The target is the flagellar protein FliJ from Pseudomonadaceae: MKHRIESLDRLALLRAGKVRDVQARLAHQADLCQRCRANIQALEQLAAASSGGASPLERDNAQRYKLTLHRALAWQRRELATFEQMRERLQAELQQARFDELRLAHVRDDQLAQWHQLQARQEQRQQDAMATQSWLRGRY

The starting design is a 74-residue minibinder: DDMRKEAKEILIDLAQLWKEKRKENGGDGDEDTEKMAKAFKSLFKSVYDALAREGGDEEEIKELLEFFEKALEA

Folding the sequences together gives this model.
Amino acid sequence: MKHRIESLDRLALLRAGKVRDVQARLAHQADLCQRCRANIQALEQLAAASSGGASPLERDNAQRYKLTLHRALAWQRRELATFEQMRERLQAELQQARFDELRLAHVRDDQLAQWHQLQARQEQRQQDAMATQSWLRGRY
Amino acid sequence: DDMRKEAKEILIDLAQLWKEKRKENGGDGDEDTEKMAKAFKSLFKSVYDALAREGGDEEEIKELLEFFEKALEA
């Protein structure tokens, strides 16, 4: 009984470590998503800003600029989709890790409660035996 | 590989267009130019981090970053 509880305590430390690891990875992935969103917003604002030059050369440069902005937007949107996929996977992994931690705590609590019940029964038997012995001694 | 190549091409194109834009304006202090510089700096940082994550050549990445910083300072 004592050895089993010690083993569950060691496993609980491992499960808590798993939760922390997944939380840190999730926070990193969330930061990556936020950077992509900020970049997309800024690039969209730049692309929406219309500027036409007076000369044919200036108009050609403005078109090349807008084309490059759209390439960057497409790249950032693909990156965001990838990071969002990983963030969603890590959110599910965190939920599972927390559930496993709670299940372990429940198992440990059940084992401890059983151990306490056994100790209480042994103490009751010892008190009953001592009361009988005191009664016999007092007859004297 | 394809994402790394595309990111580098975008960086080079943006740096060139940034240089041409500053030459046209002839100076700094323009609010639109400052907004553009912040957006490109943030984007280039994202590209730098992407290349570093994929194990790119550190020297090449540093050279690219220095090129961009020079373009922003001008």

The site is a helical surface of FliJ. Binder helix 1 runs along target Arg64, Tyr65, Thr68, Arg71 and Ala72, while helix 2 faces target Arg35, Asn39 and Leu46. Both helices reach target Trp75. All structures and outcomes here are computed, so every verdict on binding is a prediction from a modelled interface.

Each variant changes binder residues in the running best, initially the starting design. Changes carry forward only when a variant comes out ahead.

## Variant 1: Ala39→Phe and Leu43→Phe

On helix 2, Ala39 grazes target Ala42 and Leu46, while binder Leu43 rests against target Trp75 and Gln76. The variant comes out level in the prediction. Phe39 reaches target Asn39, Ala42, Leu43 and Leu46, and Phe43 meets target Ala72 and Trp75. Added contact need not bring a gain, though one change could be masking the other.

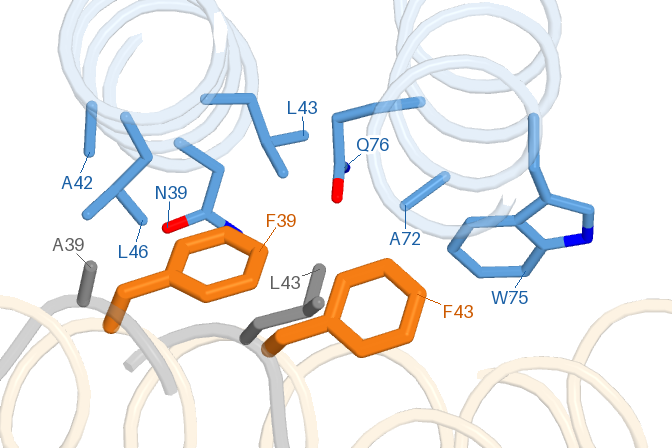
Ala39→Phe and Leu43→Phe near target Leu46, Ala72 and Trp75, with old side chains gray, new ones orange and target residues blue. Throughout, dashed lines are the polar contacts of just the one model drawn; the discussion ignores those that don't recur across predictions.

## Variant 2: Glu24→Arg and Leu43→Val

Glu24, on helix 1, brushes target Glu58 and Asn61; Leu43 lies against target Trp75 and Gln76. In the prediction, this pair comes out behind. Arg24 finds no lasting partner. Val43 touches target Asn39, Leu43 and Gln76 but misses Trp75, perhaps because it is too short. Binder Ser46 and Asp49 also lose their polar links to the target.

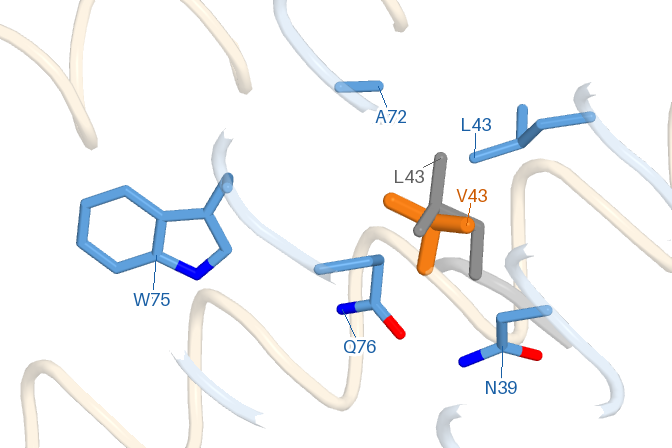
Leu43→Val with target Asn39, Trp75 and Gln76.

## Variant 3: Met36→Phe and Arg53→Ala

On helix 2, Met36 sits against target Leu46 and Tyr65. Arg53 forms a salt bridge with target Glu79 and leans on Phe83. The prediction puts the variant about even with the running best. Phe36 keeps both partners, while Ala53 keeps neither. The salt bridge may be dispensable, or new packing elsewhere may offset its loss.

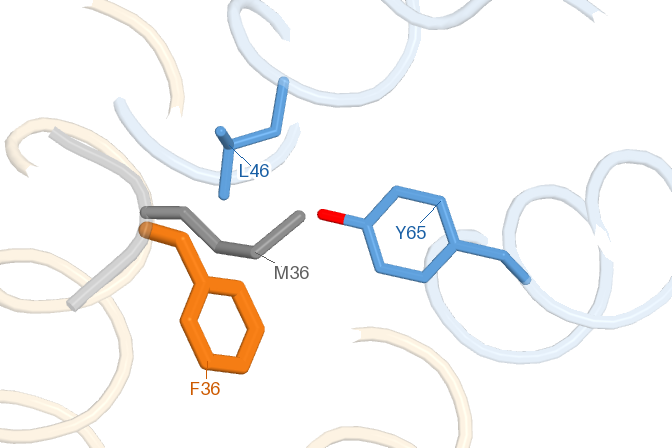
Met36→Phe with target Leu46 and Tyr65.

## Variant 4: Phe40→Leu and Leu43→Lys

Phe40 lightly touches target Leu46, Tyr65 and Leu69, one helical turn from where binder Leu43 meets target Trp75 and Gln76. This variant comes out far behind, with no reliable predicted placement on FliJ. Burying a lysine's charge is probably costly, and losing the ring at 40 may also loosen the binder's core.

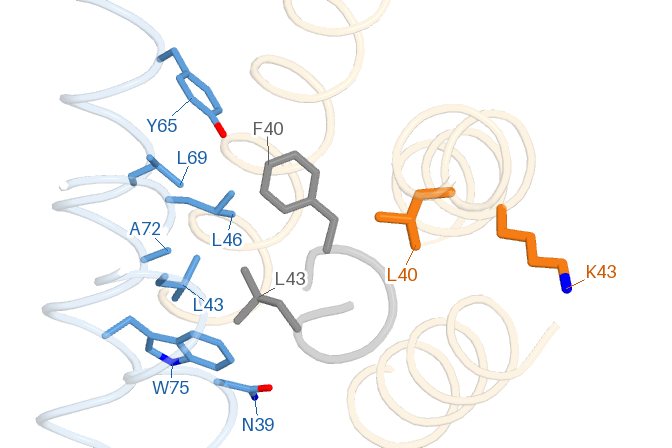
Phe40→Leu and Leu43→Lys overlaid on the running best's pose, near target Leu46, Tyr65 and Trp75.

## Variant 5: Glu6→Asp and Glu24→Arg

On helix 1, Glu6 pairs with target Arg78, and Glu24 skims target Glu58 and Asn61. The predicted outcome is essentially unchanged. The shorter Asp6 gives up the salt bridge and only grazes target Arg71, while Arg24 again lacks a partner. Both positions seem peripheral, which points to Val43 as the likelier problem in variant 2.

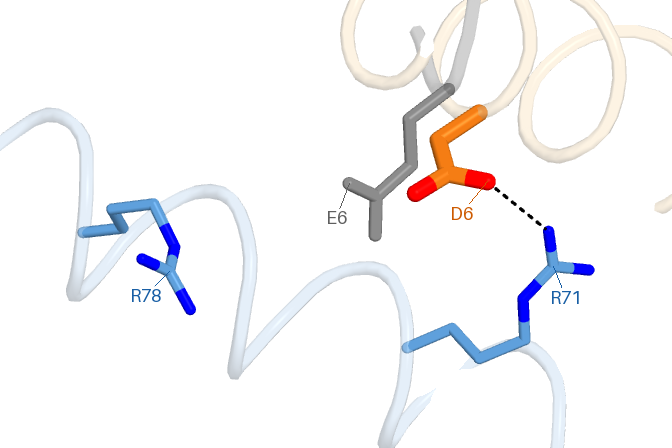
Glu6→Asp with target Arg71 and Arg78.

## Variant 6: Leu17→Arg and Glu24→Ile

Leu17, on helix 1, nestles against target Arg64, Tyr65 and Thr68, while Glu24 makes only glancing contact. The variant falls far behind in the prediction, and its position on the target is uncertain. A long, positive side chain beside target Arg64 is a plausible cause, although Ile24 may contribute.

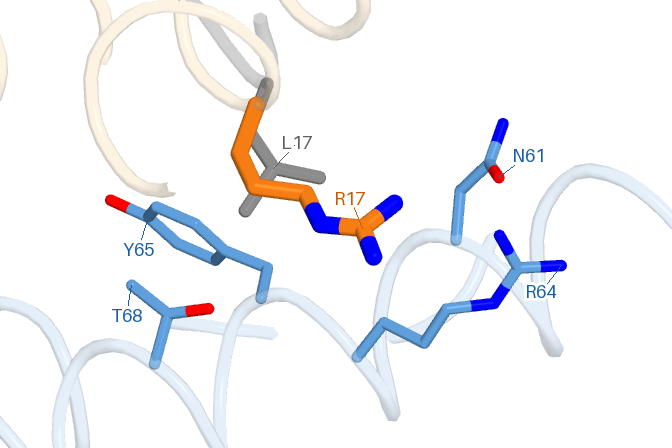
Leu17→Arg with target Arg64, Tyr65 and Thr68.

## Variant 7: Ile10→Gln and Leu17→Met

Ile10, on helix 1, lies against target Arg71, Ala72 and Trp75, and Leu17 against target Arg64, Tyr65 and Thr68. Together the changes come out far behind, leaving no dependable model of the complex. Glutamine may be too polar for the patch that isoleucine covers, but its effect cannot be separated from methionine's.

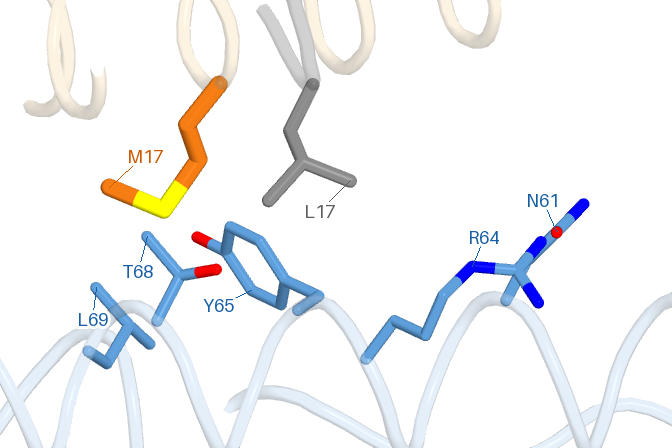
Leu17→Met with target Arg64, Tyr65 and Thr68.

## Variant 8: Leu43→Val and Lys45→Pro

Leu43 contacts target Trp75 and Gln76, and Lys45 sits near the like charge of target Arg35. The prediction leaves this variant far behind, without a trustworthy binding arrangement. Proline removes the positive charge but cannot donate a backbone hydrogen bond, so it probably disrupts helix 2, compounding any loss from valine.

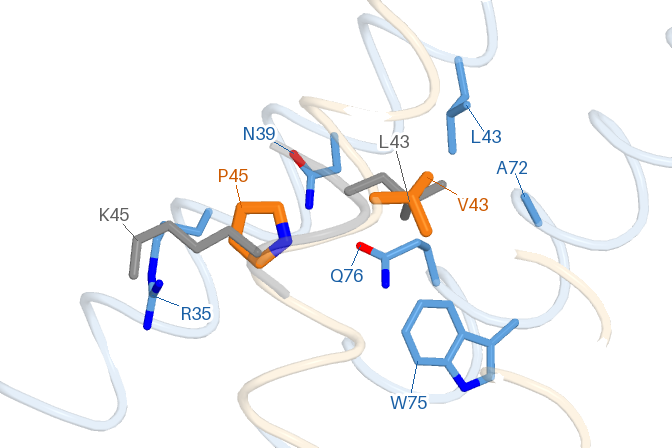
Leu43→Val and Lys45→Pro with target Arg35, Asn39 and Trp75.

## Variant 9: Met36→Leu

Met36 spans target Leu46 and Tyr65. With this single change, the design comes out far behind in the prediction and has no well-defined placement. Leucine is similarly hydrophobic, so shape is the likely issue: it reaches less far than methionine or phenylalanine.

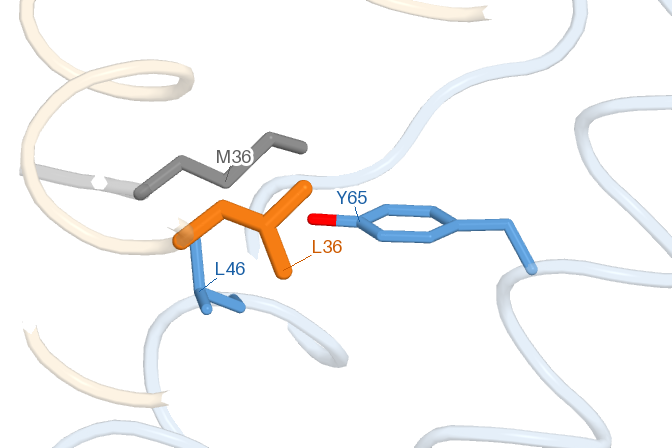
Met36→Leu with target Leu46 and Tyr65.

## Variant 10: Leu43→Phe

Here Leu43, next to target Trp75 and Gln76, changes alone. The variant comes out ahead in the prediction and becomes the running best. Phe43 lies against target Ala72 and Trp75, and its broad ring probably fills that space better. The gain comes despite losing side-chain hydrogen bonds to target Asn39 and the salt bridge from binder Asp49 to target Arg35. In variant 1, Phe39 apparently cancelled this benefit.

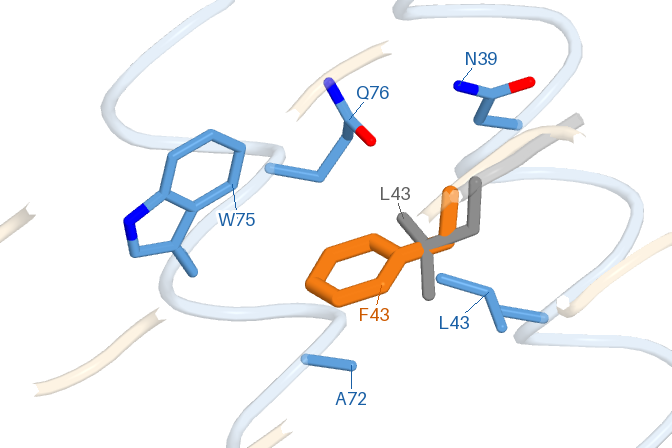
Leu43→Phe with target Ala72, Trp75 and Gln76.

## Variant 11: Asp13→Lys and Leu14→Phe

On helix 1, Asp13 forms a salt bridge with target Arg71, and Leu14 touches target Thr68. The pair comes out behind in the prediction. Phe14 spreads across target Tyr65, Thr68, Leu69 and Ala72, but Lys13 puts a positive charge beside Arg71. Repulsion may outweigh the extra packing, or the ring itself may crowd the interface.

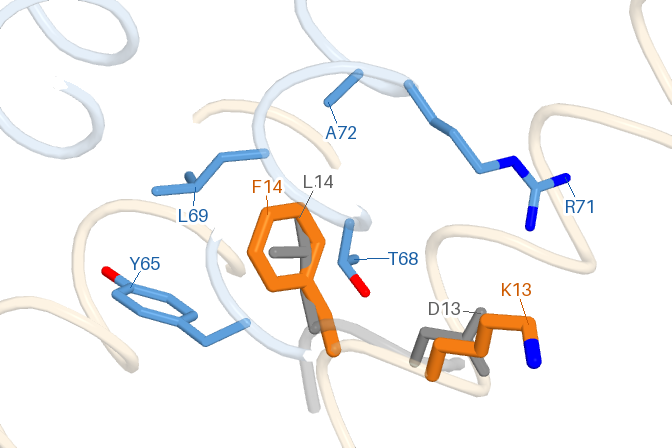
Asp13→Lys and Leu14→Phe with target Tyr65, Thr68 and Arg71.

## Variant 12: Met36→Leu

Met36 still bridges target Leu46 and Tyr65, now in a binder carrying Phe43. The prediction places the change far behind. Leu36 keeps Tyr65 but loses Leu46, supporting the inference that this position needs enough reach for both.

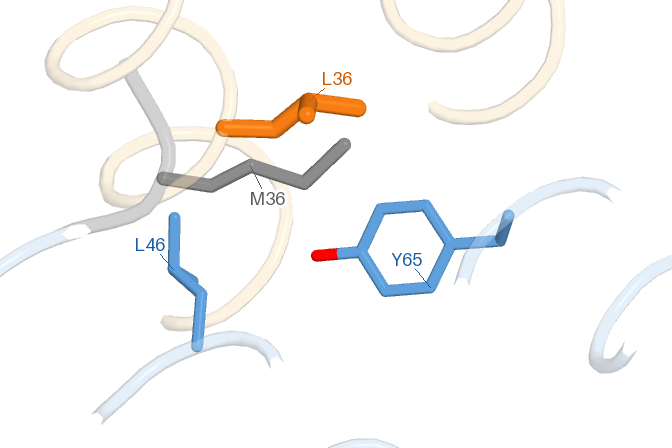
Met36→Leu beside target Leu46 and Tyr65.

## Variant 13: Asp13→Ser and Phe43→Trp

Asp13 pairs with target Arg71, and Phe43 rests on target Ala72 and Trp75. This variant comes out neither ahead nor behind in the prediction. Ser13 loses the salt bridge. Trp43 contacts target Leu43, Ala72, Trp75 and Gln76, and hydrogen bonds to the backbone of Ala72. A larger ring evidently fits, though a gain there could hide a loss at 13.

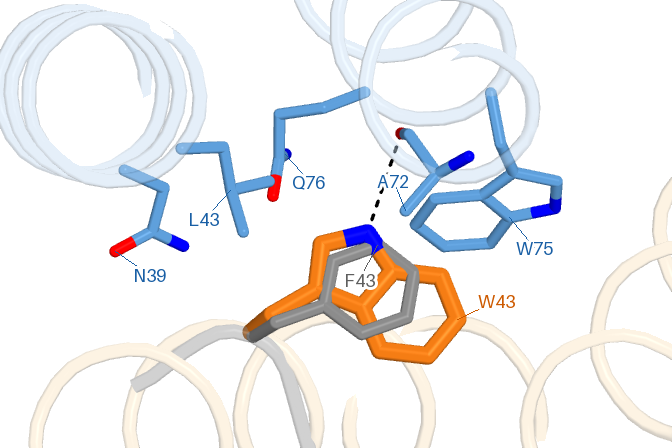
Phe43→Trp with target Leu43, Ala72, Trp75 and Gln76.

## Variant 14: Phe43→Val and Ser46→Ile

Phe43 sits against target Ala72 and Trp75, while Ser46, a turn along helix 2, hydrogen bonds to target Gln76. The prediction has this variant behind. Ile46 packs against target Asn39, Trp75 and Gln76, but Val43 only brushes target Leu43 and Ala72. The new packing probably cannot replace the ring, and serine's lost hydrogen bond may matter too.

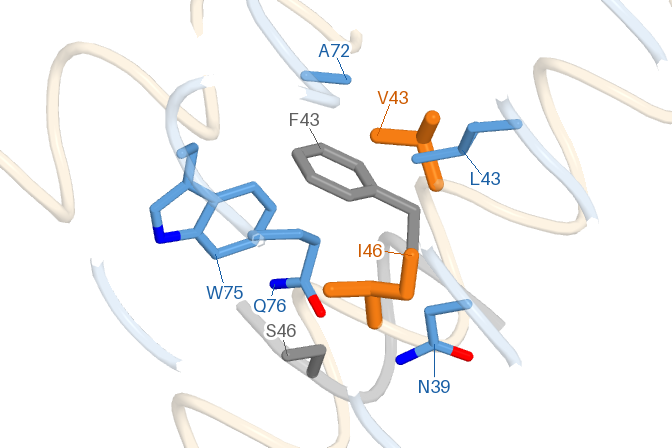
Phe43→Val and Ser46→Ile with target Asn39, Ala72, Trp75 and Gln76.

## Variant 15: Glu24→Leu and Val47→Ile

Glu24 scarcely reaches target Asn61, and Val47, on helix 2, touches target Trp75. These changes come out behind in the prediction. Leu24 has no stable contact, and Ile47 keeps Trp75. Binder Glu20 loses a salt bridge to target Arg64, but the contacts offer no clear explanation.

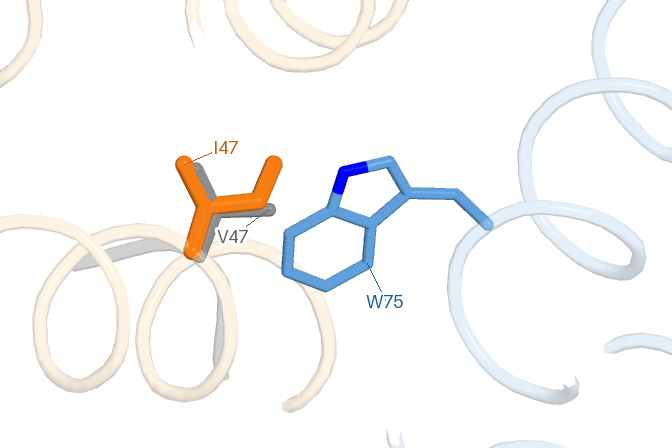
Val47→Ile with target Trp75.

## Variant 16: Ala7→Leu and Leu17→Ala

On helix 1, Ala7 touches target Trp75, and Leu17 contacts target Arg64, Tyr65 and Thr68. In the prediction the variant comes out ahead, so both changes join Phe43 in the running best. Leu7 offers Trp75 a larger hydrophobic surface, while Ala17 retains only Tyr65. Salt bridges to target Arg64 and Arg78 disappear. Adding bulk at one end and trimming it at the other may seat the helix better, but neither change is tested alone.

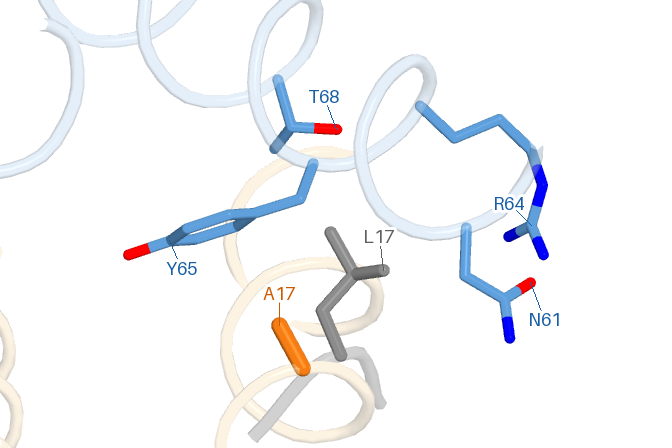
Leu17→Ala with target Arg64, Tyr65 and Thr68.

## Variant 17: Phe43→Leu and Ala50→Glu

Phe43 now contacts target Leu43, Ala72 and Trp75, and Ala50, on helix 2, also touches Trp75. The variant comes out far behind in the prediction, with no credible placement. Leucine at 43 supported a modelled complex in the starting design, so a charge against Trp75 probably adds to the cost of losing the ring.

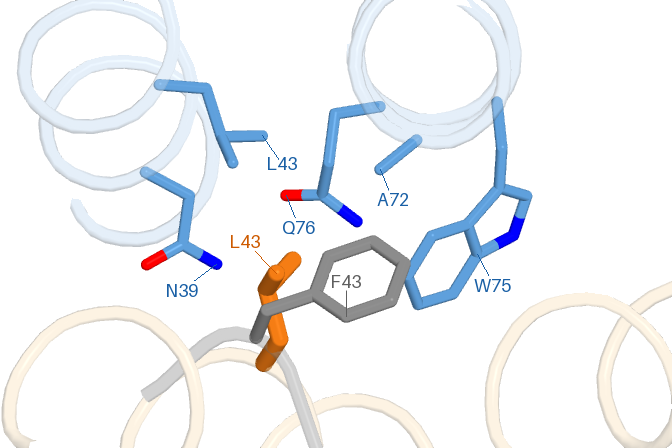
Phe43→Leu with target Leu43, Ala72 and Trp75.

## The final design

The best design overall is variant 16, carrying Ala7→Leu, Leu17→Ala and Leu43→Phe. It comes out far ahead of the start in the prediction, with a confidently modelled interface.

Its sequence is: DDMRKELKEILIDLAQAWKEKRKENGGDGDEDTEKMAKAFKSFFKSVYDALAREGGDEEEIKELLEFFEKALEA

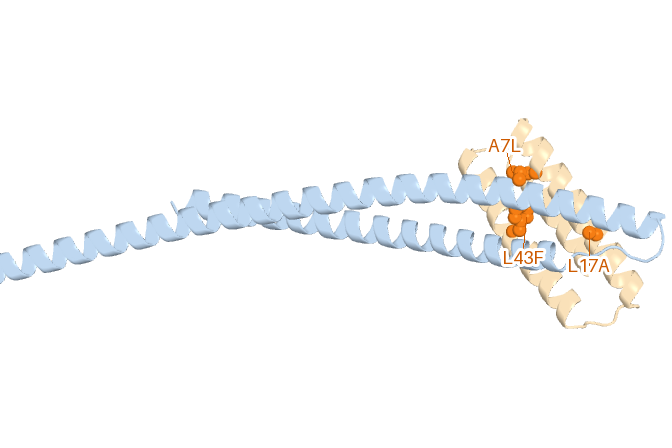
The final complex, with the target pale blue, the binder pale orange and the changed side chains as orange spheres.

## What FliJ wants from a binder

The predictions favor a hydrophobic enclosure around target Trp75, built from binder Leu7, Phe43, Val47 and Ala50, with Ile10 covering neighboring target Ala72. The clearest preference is an aromatic ring at binder position 43. A second patch, target Leu46 and Tyr65, meets binder Met36 and Phe40. Position 36 appears to need the reach of methionine or phenylalanine, whereas a small residue serves at 17, at least alongside Leu7.

Around these patches, the final model pairs binder Glu9 and Asp13 with target Arg71, Ser46 with target Asn39, and Arg53 with target Glu79. Several outer salt bridges can go without a net predicted cost, so packing seems the higher priority.

The predictions most firmly disfavor leucine at 36. On the weaker evidence of paired changes, they also argue against valine at 43, polar or charged side chains in the hydrophobic patches, positive charges facing target Arg64 or Arg71, and proline within helix 2.